Biochemist: How does a small binder grip a helical surface crowded with carboxylates, interrupted by arginines and offering little exposed hydrocarbon? That is the problem at this site on a C_GCAxxG_C_C family protein from Bacillota.

The target is: MTRDRIYGYFIEKDNNCAETMLRALNDEYQLGIPDDSVKLVGGFGGGMGCGKACGALCGGCSAISYRLIKERAHATPELKPAVAAFAEEFVERFGSDACCELVKTYKKEDTRCLDMICMVADIADVCFERILSAEERK

The starting design, a 63-residue minibinder, is: GISKIDRKVIAKLMKRMAKYVKKKLKKAKKNGKNSKKVIKEILKEVKHFAEKILIIIRMNLRQ

Structural biologist: The binder's first helix lies along target residues Glu129 to Arg137, while its second crosses the target's N-terminus, Val126 and Glu89. Every structure and outcome here is computed, and no binding has been measured.

Biochemist: If the binder carries Ile55→Tyr/Arg62→Gln in the first trial, does predicted binding get stronger?

Structural biologist: No, it weakens greatly, and the complex cannot be placed reliably. Binder Ile55 normally sits against the target's Ile123 and Val126, flanked by Glu89 and Asp122, while binder Arg62 forms a salt bridge with Glu89. Tyrosine may be too bulky and glutamine gives up the charge, but either could be responsible.

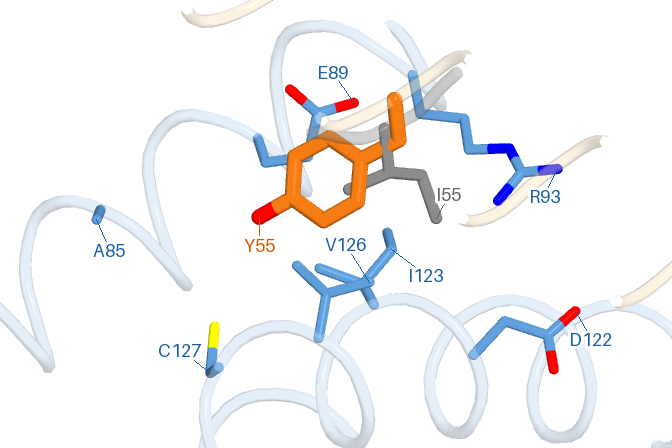
Ile55→Tyr near target Glu89, Asp122, Ile123 and Val126, with the old side chain gray, the new one orange and target residues blue. Here and below, any dashes link polar atoms that lie close in one sampled model; the text follows the consensus of the predictions, so the two can differ.

Biochemist: Weaker or stronger: the binder with Phe49→His/Arg62→Tyr?

Structural biologist: Weaker, by prediction. Histidine still touches target Met1, as phenylalanine does, but tyrosine loses the arginine's contacts with target Glu88 and Glu89. The missing salt bridge is a plausible cause, though histidine may share the blame.

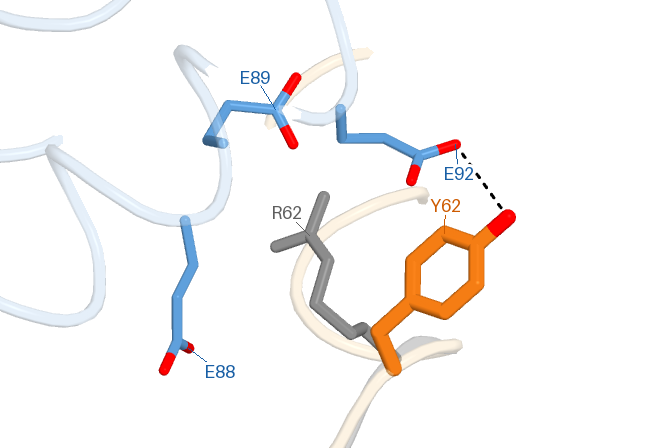
Arg62→Tyr with target Glu88, Glu89 and Glu92.

Biochemist: Is Arg58→Gln harmful or helpful to the complex?

Structural biologist: Harmful, in the model. Binder Arg58 also pairs with target Glu89, which glutamine only grazes, and binder Lys12 loses a hydrogen bond to target Ser133. The salt bridge seems worth more than relief from the target's nearby, like-charged Arg93.

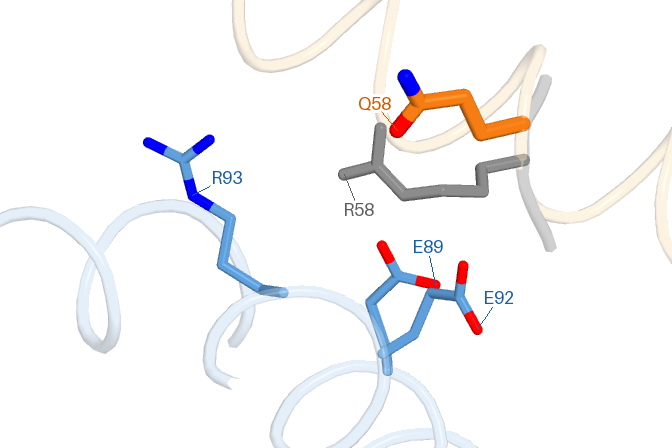
Arg58→Gln with target Glu89, Glu92 and Arg93.

Biochemist: Does Glu45→Arg/His48→Asn represent an improvement?

Structural biologist: Yes, a predicted improvement, and both edits are carried forward. Binder Glu45 puts a negative charge beside target Asp4, whereas arginine forms a salt bridge there and leans on Met1. Asn48 keeps the histidine's contacts with target Met1 and Arg3. Removing the repulsion is an attractive explanation, but neither edit is tested alone.

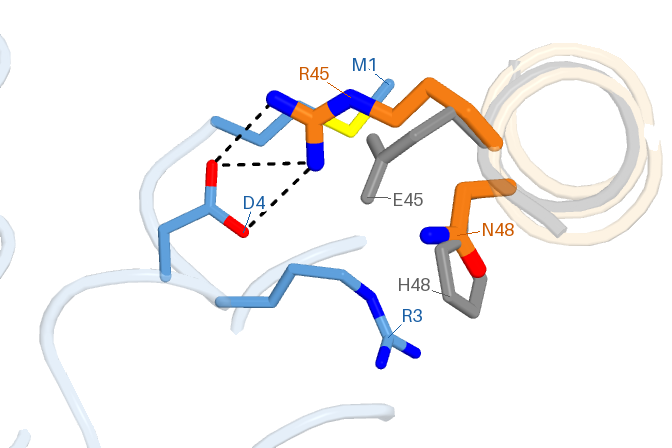
His48→Asn/Glu45→Arg with target Met1, Arg3 and Asp4.

Biochemist: Does Ile5→Val improve the fit at the interface?

Structural biologist: No, computed binding is about unchanged. Valine rests on target Arg130 and Ala134 just as isoleucine does, so the extra carbon appears dispensable. The best design so far keeps Ile5.

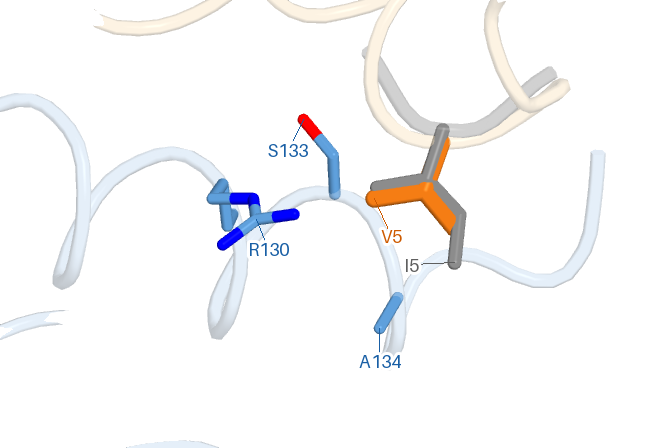
Ile5→Val with target Arg130, Ser133 and Ala134.

Biochemist: Arg45→Thr/Ile56→Val: good idea or bad idea?

Structural biologist: Neither, really. Predicted binding holds steady, and the pair is set aside. Threonine gives up target Asp4 and Met1, and binder Asn48 also leaves Met1, while valine stays on target Val126. The salt bridge may be optional, or one edit may offset the other.

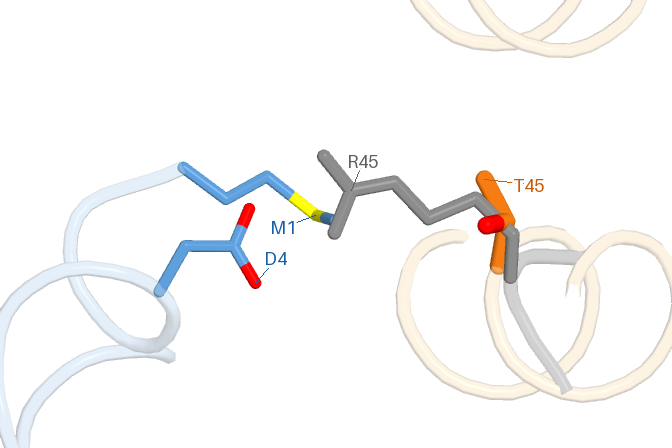
Arg45→Thr with target Met1 and Asp4.

Biochemist: With Arg16→Asn, would the binder hold on more tightly?

Structural biologist: No, modelled binding stays about the same, so Arg16 remains. Asparagine loses the salt bridge to target Glu129, but binder Lys12 switches to that glutamate, leaving target Ser133 and Glu136. A flexible neighbor apparently covers for the missing charge.

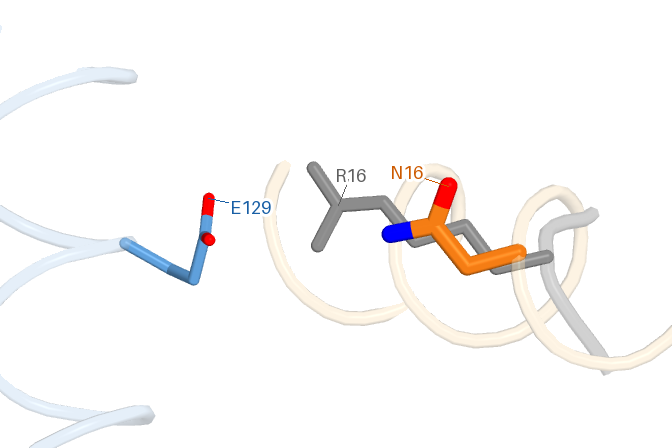
Arg16→Asn with target Glu129.

Biochemist: Is the binder weaker or stronger with Lys4→Arg/Ile5→Thr?

Structural biologist: Neither, by prediction, and neither edit stays. Binder Lys4 lies near the like-charged target Arg137, while its replacement finds no lasting partner. Thr5 keeps target Arg130 and Ala134 and adds Ser133, including a hydrogen bond involving the backbone. Binder Lys12 loses its own bond to that serine, so the changes may cancel.

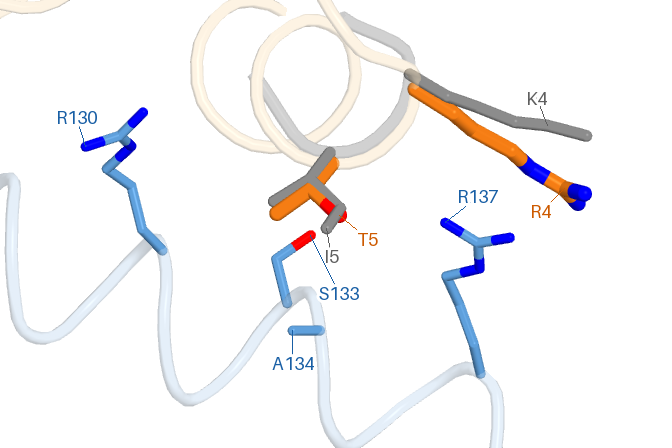
Ile5→Thr/Lys4→Arg with target Arg130, Ser133, Ala134 and Arg137.

Biochemist: Does Lys4→Pro/Lys8→Gln/Val38→Thr harm or help?

Structural biologist: It helps the predicted binding, and all three join the best design so far. Proline removes a positive charge near target Arg137 and just brushes it. Gln8 trades lysine's salt bridge with target Glu136 for a hydrogen bond and settles against Ser133. Binder position 38, in the second helix, has no steady target contact either way. Less positive charge near Arg137 may help, but the credit cannot be divided.

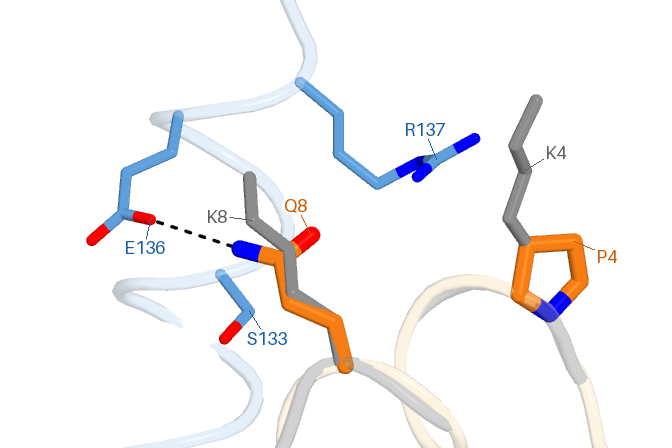
Lys8→Gln/Lys4→Pro with target Ser133, Glu136 and Arg137.

Biochemist: Is the Ile56→Lys variant an improvement?

Structural biologist: No, it is a large predicted regression, with no dependable binding arrangement. Binder Ile56 covers target Val126, one of the site's few nonpolar side chains. Lysine would probably bury a charge against it, close to the target's positive Arg130.

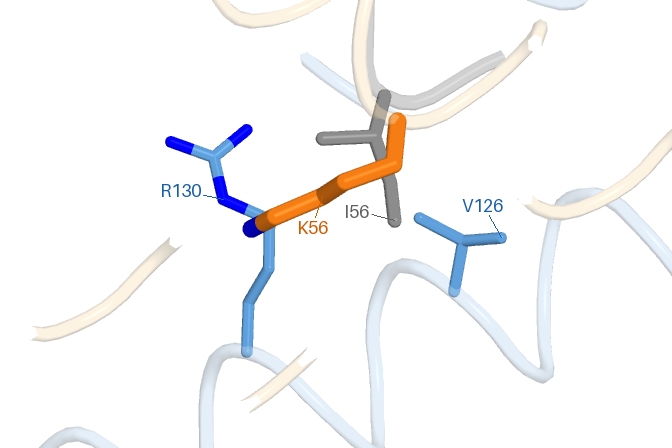
Ile56→Lys with target Val126 and Arg130.

Biochemist: Does Ile5→Val/Arg45→Lys make the surfaces more complementary?

Structural biologist: No, expected binding is essentially unchanged, and the pair is dropped. Val5 touches target Ser133 as well as Arg130 and Ala134. Lys45 reproduces arginine's salt bridge with target Asp4 and its contact with Met1, so either cation seems to serve.

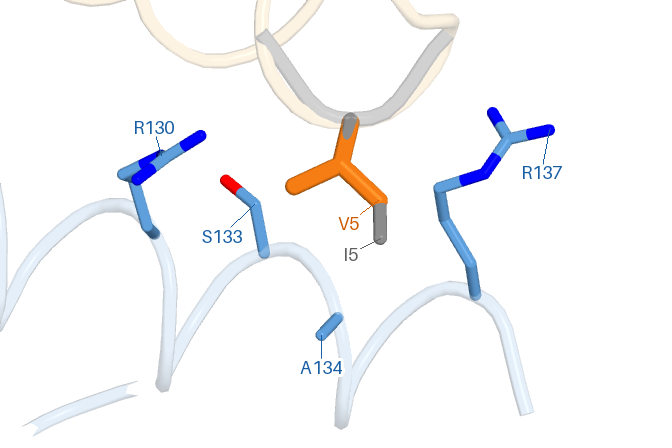
Ile5→Val with target Arg130, Ser133, Ala134 and Arg137.

Biochemist: Good or bad for binding: Gln8→Thr/Lys12→Asn/Arg58→Asn?

Structural biologist: Bad; predicted affinity drops. Thr8 loses the hydrogen bond to target Glu136, Asn12 loses both the salt bridge to Glu136 and the hydrogen bond to Ser133, and Asn58 scarcely reaches target Glu89. These shorter side chains seem unable to span the gap. Since losing Arg58 alone is already harmful, the cost of the other edits is uncertain.

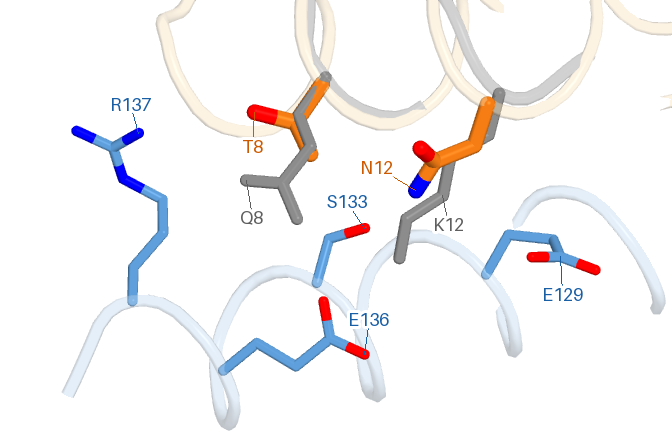
Gln8→Thr/Lys12→Asn with target Glu129, Ser133, Glu136 and Arg137.

Biochemist: If the binder carries Arg45→Leu/Ile55→Arg, does its grip strengthen?

Structural biologist: No, predicted binding weakens sharply, leaving no trustworthy pose. Leucine cannot pair with target Asp4, but the Thr45 variant tolerates that loss. I therefore suspect Arg55, which would push a long, charged side chain toward target Ile123 and Val126, although the edits are not separated.

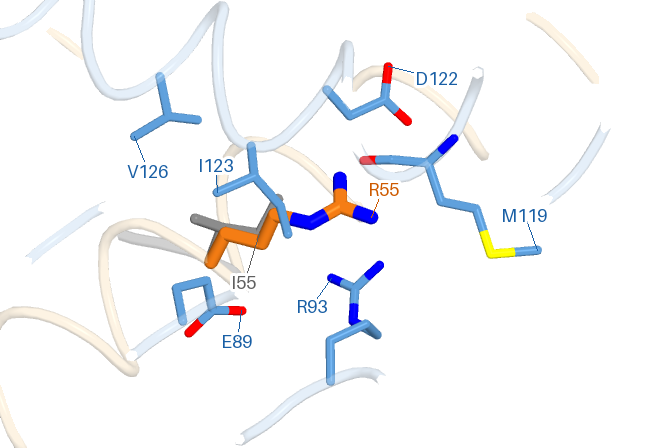
Ile55→Arg, laid onto the earlier design's pose, with target Glu89, Asp122, Ile123 and Val126.

Biochemist: Weaker or stronger with Gln8→Leu/Ile55→Val?

Structural biologist: Neither, in the model, so Gln8 and Ile55 stay. Leucine exchanges the hydrogen bond to target Glu136 for contact with Arg137 and keeps Ser133. Val55 retains target Glu89 and Val126 but lets go of Asp122 and Ile123, while binder Met59 picks up target Ala85. Position 55 appears to accept a smaller aliphatic residue, unlike the larger tyrosine or arginine.

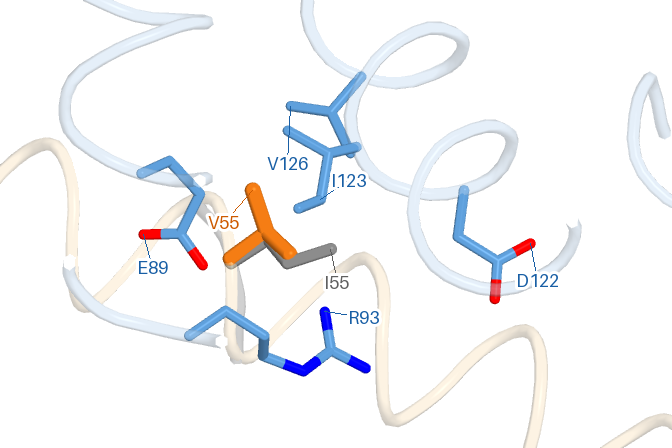
Ile55→Val with target Glu89, Asp122, Ile123 and Val126.

Biochemist: Is Ile56→Trp/Arg58→Gln helpful or harmful?

Structural biologist: Very harmful, by prediction, and the binder has no well-defined placement. Glutamine cannot make the salt bridge to target Glu89, but that edit alone costs less in an earlier design. The further damage suggests that tryptophan is too large for the space over target Val126.

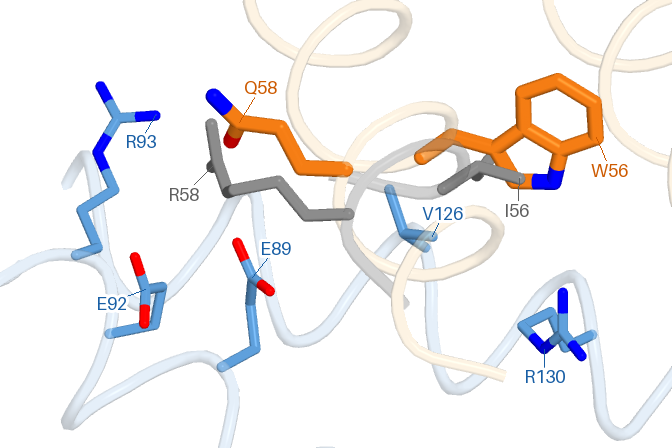
Arg58→Gln/Ile56→Trp with target Glu89, Arg93, Val126 and Arg130.

Biochemist: Does Ile5→Val/Phe49→Tyr improve on the best design so far?

Structural biologist: Yes, computed binding improves, and both are kept. Val5 again adds target Ser133, and Tyr49 lies on target Met1 as phenylalanine does. Binder Gln8 gains target Arg137, and binder Lys52 gains Met1. Valine's neutral showing in earlier trials points toward tyrosine, but no hydrogen bond to the target explains the hydroxyl's value, and the pair may act together.

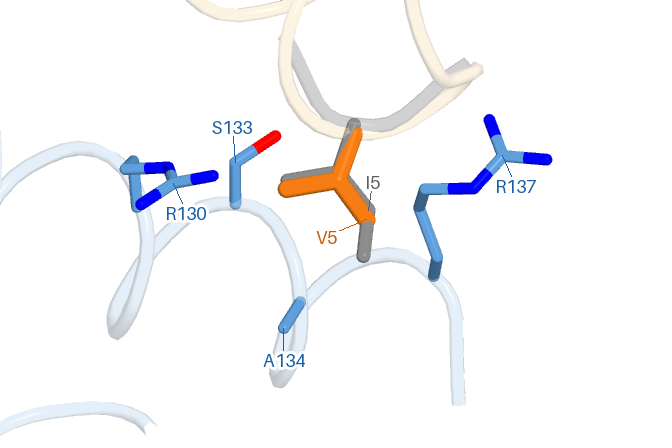
Ile5→Val with target Arg130, Ser133, Ala134 and Arg137.

Biochemist: Does Tyr49→His/Met59→Leu/Arg62→His give a better fit?

Structural biologist: No, predicted binding worsens greatly. His49 still meets target Met1. Leu59 keeps target Arg130 and gains Ala85, but loses methionine's contacts with Glu89 and Val126, and His62 drops the salt bridge to Glu89. Binder Ile55 also leaves target Asp122. This end of the second helix seems to loosen, though no single edit can be blamed.

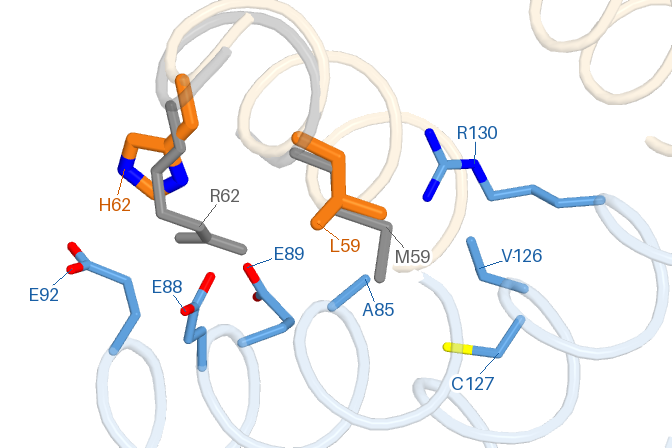
Met59→Leu/Arg62→His with target Ala85, Glu89, Val126 and Arg130.

Biochemist: Ile56→Val by itself: good idea or bad?

Structural biologist: Good; predicted affinity rises, and the edit is kept. Valine preserves the contact with target Val126, and binder Met59 now reaches target Ala85. A smaller side chain may let the helix seat more closely. Its earlier neutral result could reflect the accompanying Thr45 or other differences in that design.

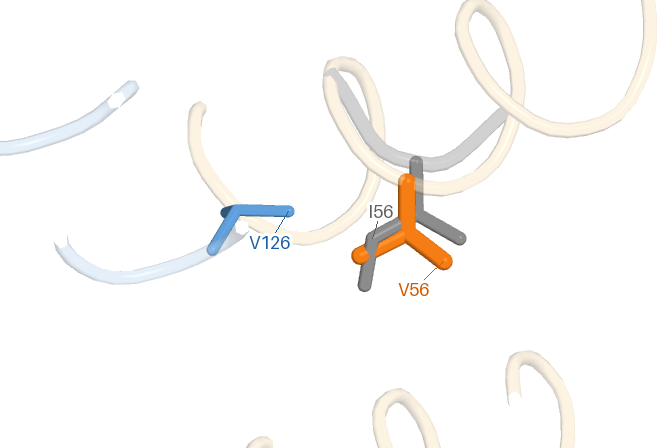
Ile56→Val with target Val126.

Biochemist: Would Arg62→Asp make binding stronger?

Structural biologist: No, it is predicted to weaken. Arginine lies against target Glu88 and Glu89 and pairs with the latter, whereas aspartate holds neither. Binder Arg58 gains contact with target Glu92, apparently without compensating. A short acid seems poorly suited to these glutamates, and this single edit supports the earlier suspicion that Arg62 matters.

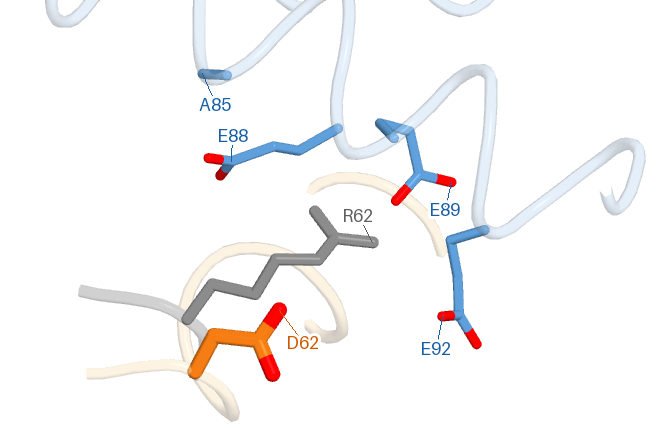
Arg62→Asp with target Glu88, Glu89 and Glu92.

Biochemist: Which design comes out best overall?

Structural biologist: The one carrying Lys4→Pro/Ile5→Val/Lys8→Gln/Val38→Thr/Glu45→Arg/His48→Asn/Phe49→Tyr/Ile56→Val. Its predicted binding is far better than the starting design's, and its interface is modelled with confidence.

Its sequence is: GISPVDRQVIAKLMKRMAKYVKKKLKKAKKNGKNSKKTIKEILKRVKNYAEKILIVIRMNLRQ

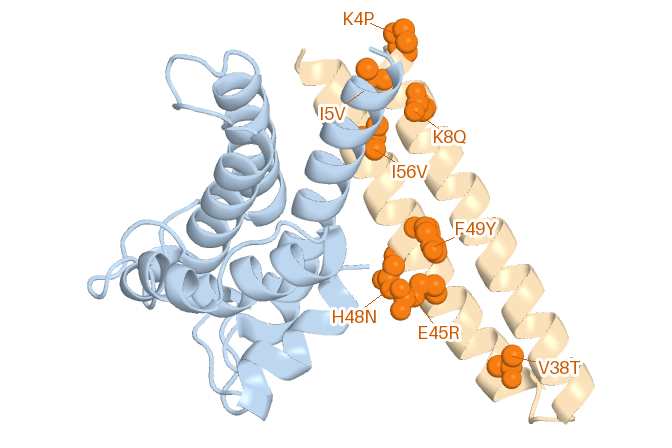
The whole final complex, with the target pale blue, the binder pale orange and the side chains that differ from the start as orange spheres.

Biochemist: So what does this target want from a binder?

Structural biologist: The predictions favor a compact nonpolar center bordered by long positive side chains. Around target Val126, that means isoleucine or valine at binder position 55 and preferably valine at 56, alongside Met59. Binder Arg58 and Arg62 pair with target Glu89, and replacing either alone is costly. Binder Lys52 pairs with target Asp125 and binder Asp6 with target Arg130, though neither is tested.

The edges look more forgiving. At the target's N-terminus, the favored design has a cation at binder position 45 facing Asp4, with Asn48 and Tyr49 on Met1. In the first helix, it has a small branched residue at 5, neutral residues at 4 and 8 near target Arg137, and Lys12 and Arg16 reaching target Glu136 and Glu129. The predictions argue against bulky or charged residues at binder positions 55 and 56, against acids facing the target's carboxylates, and against giving up either arginine on Glu89.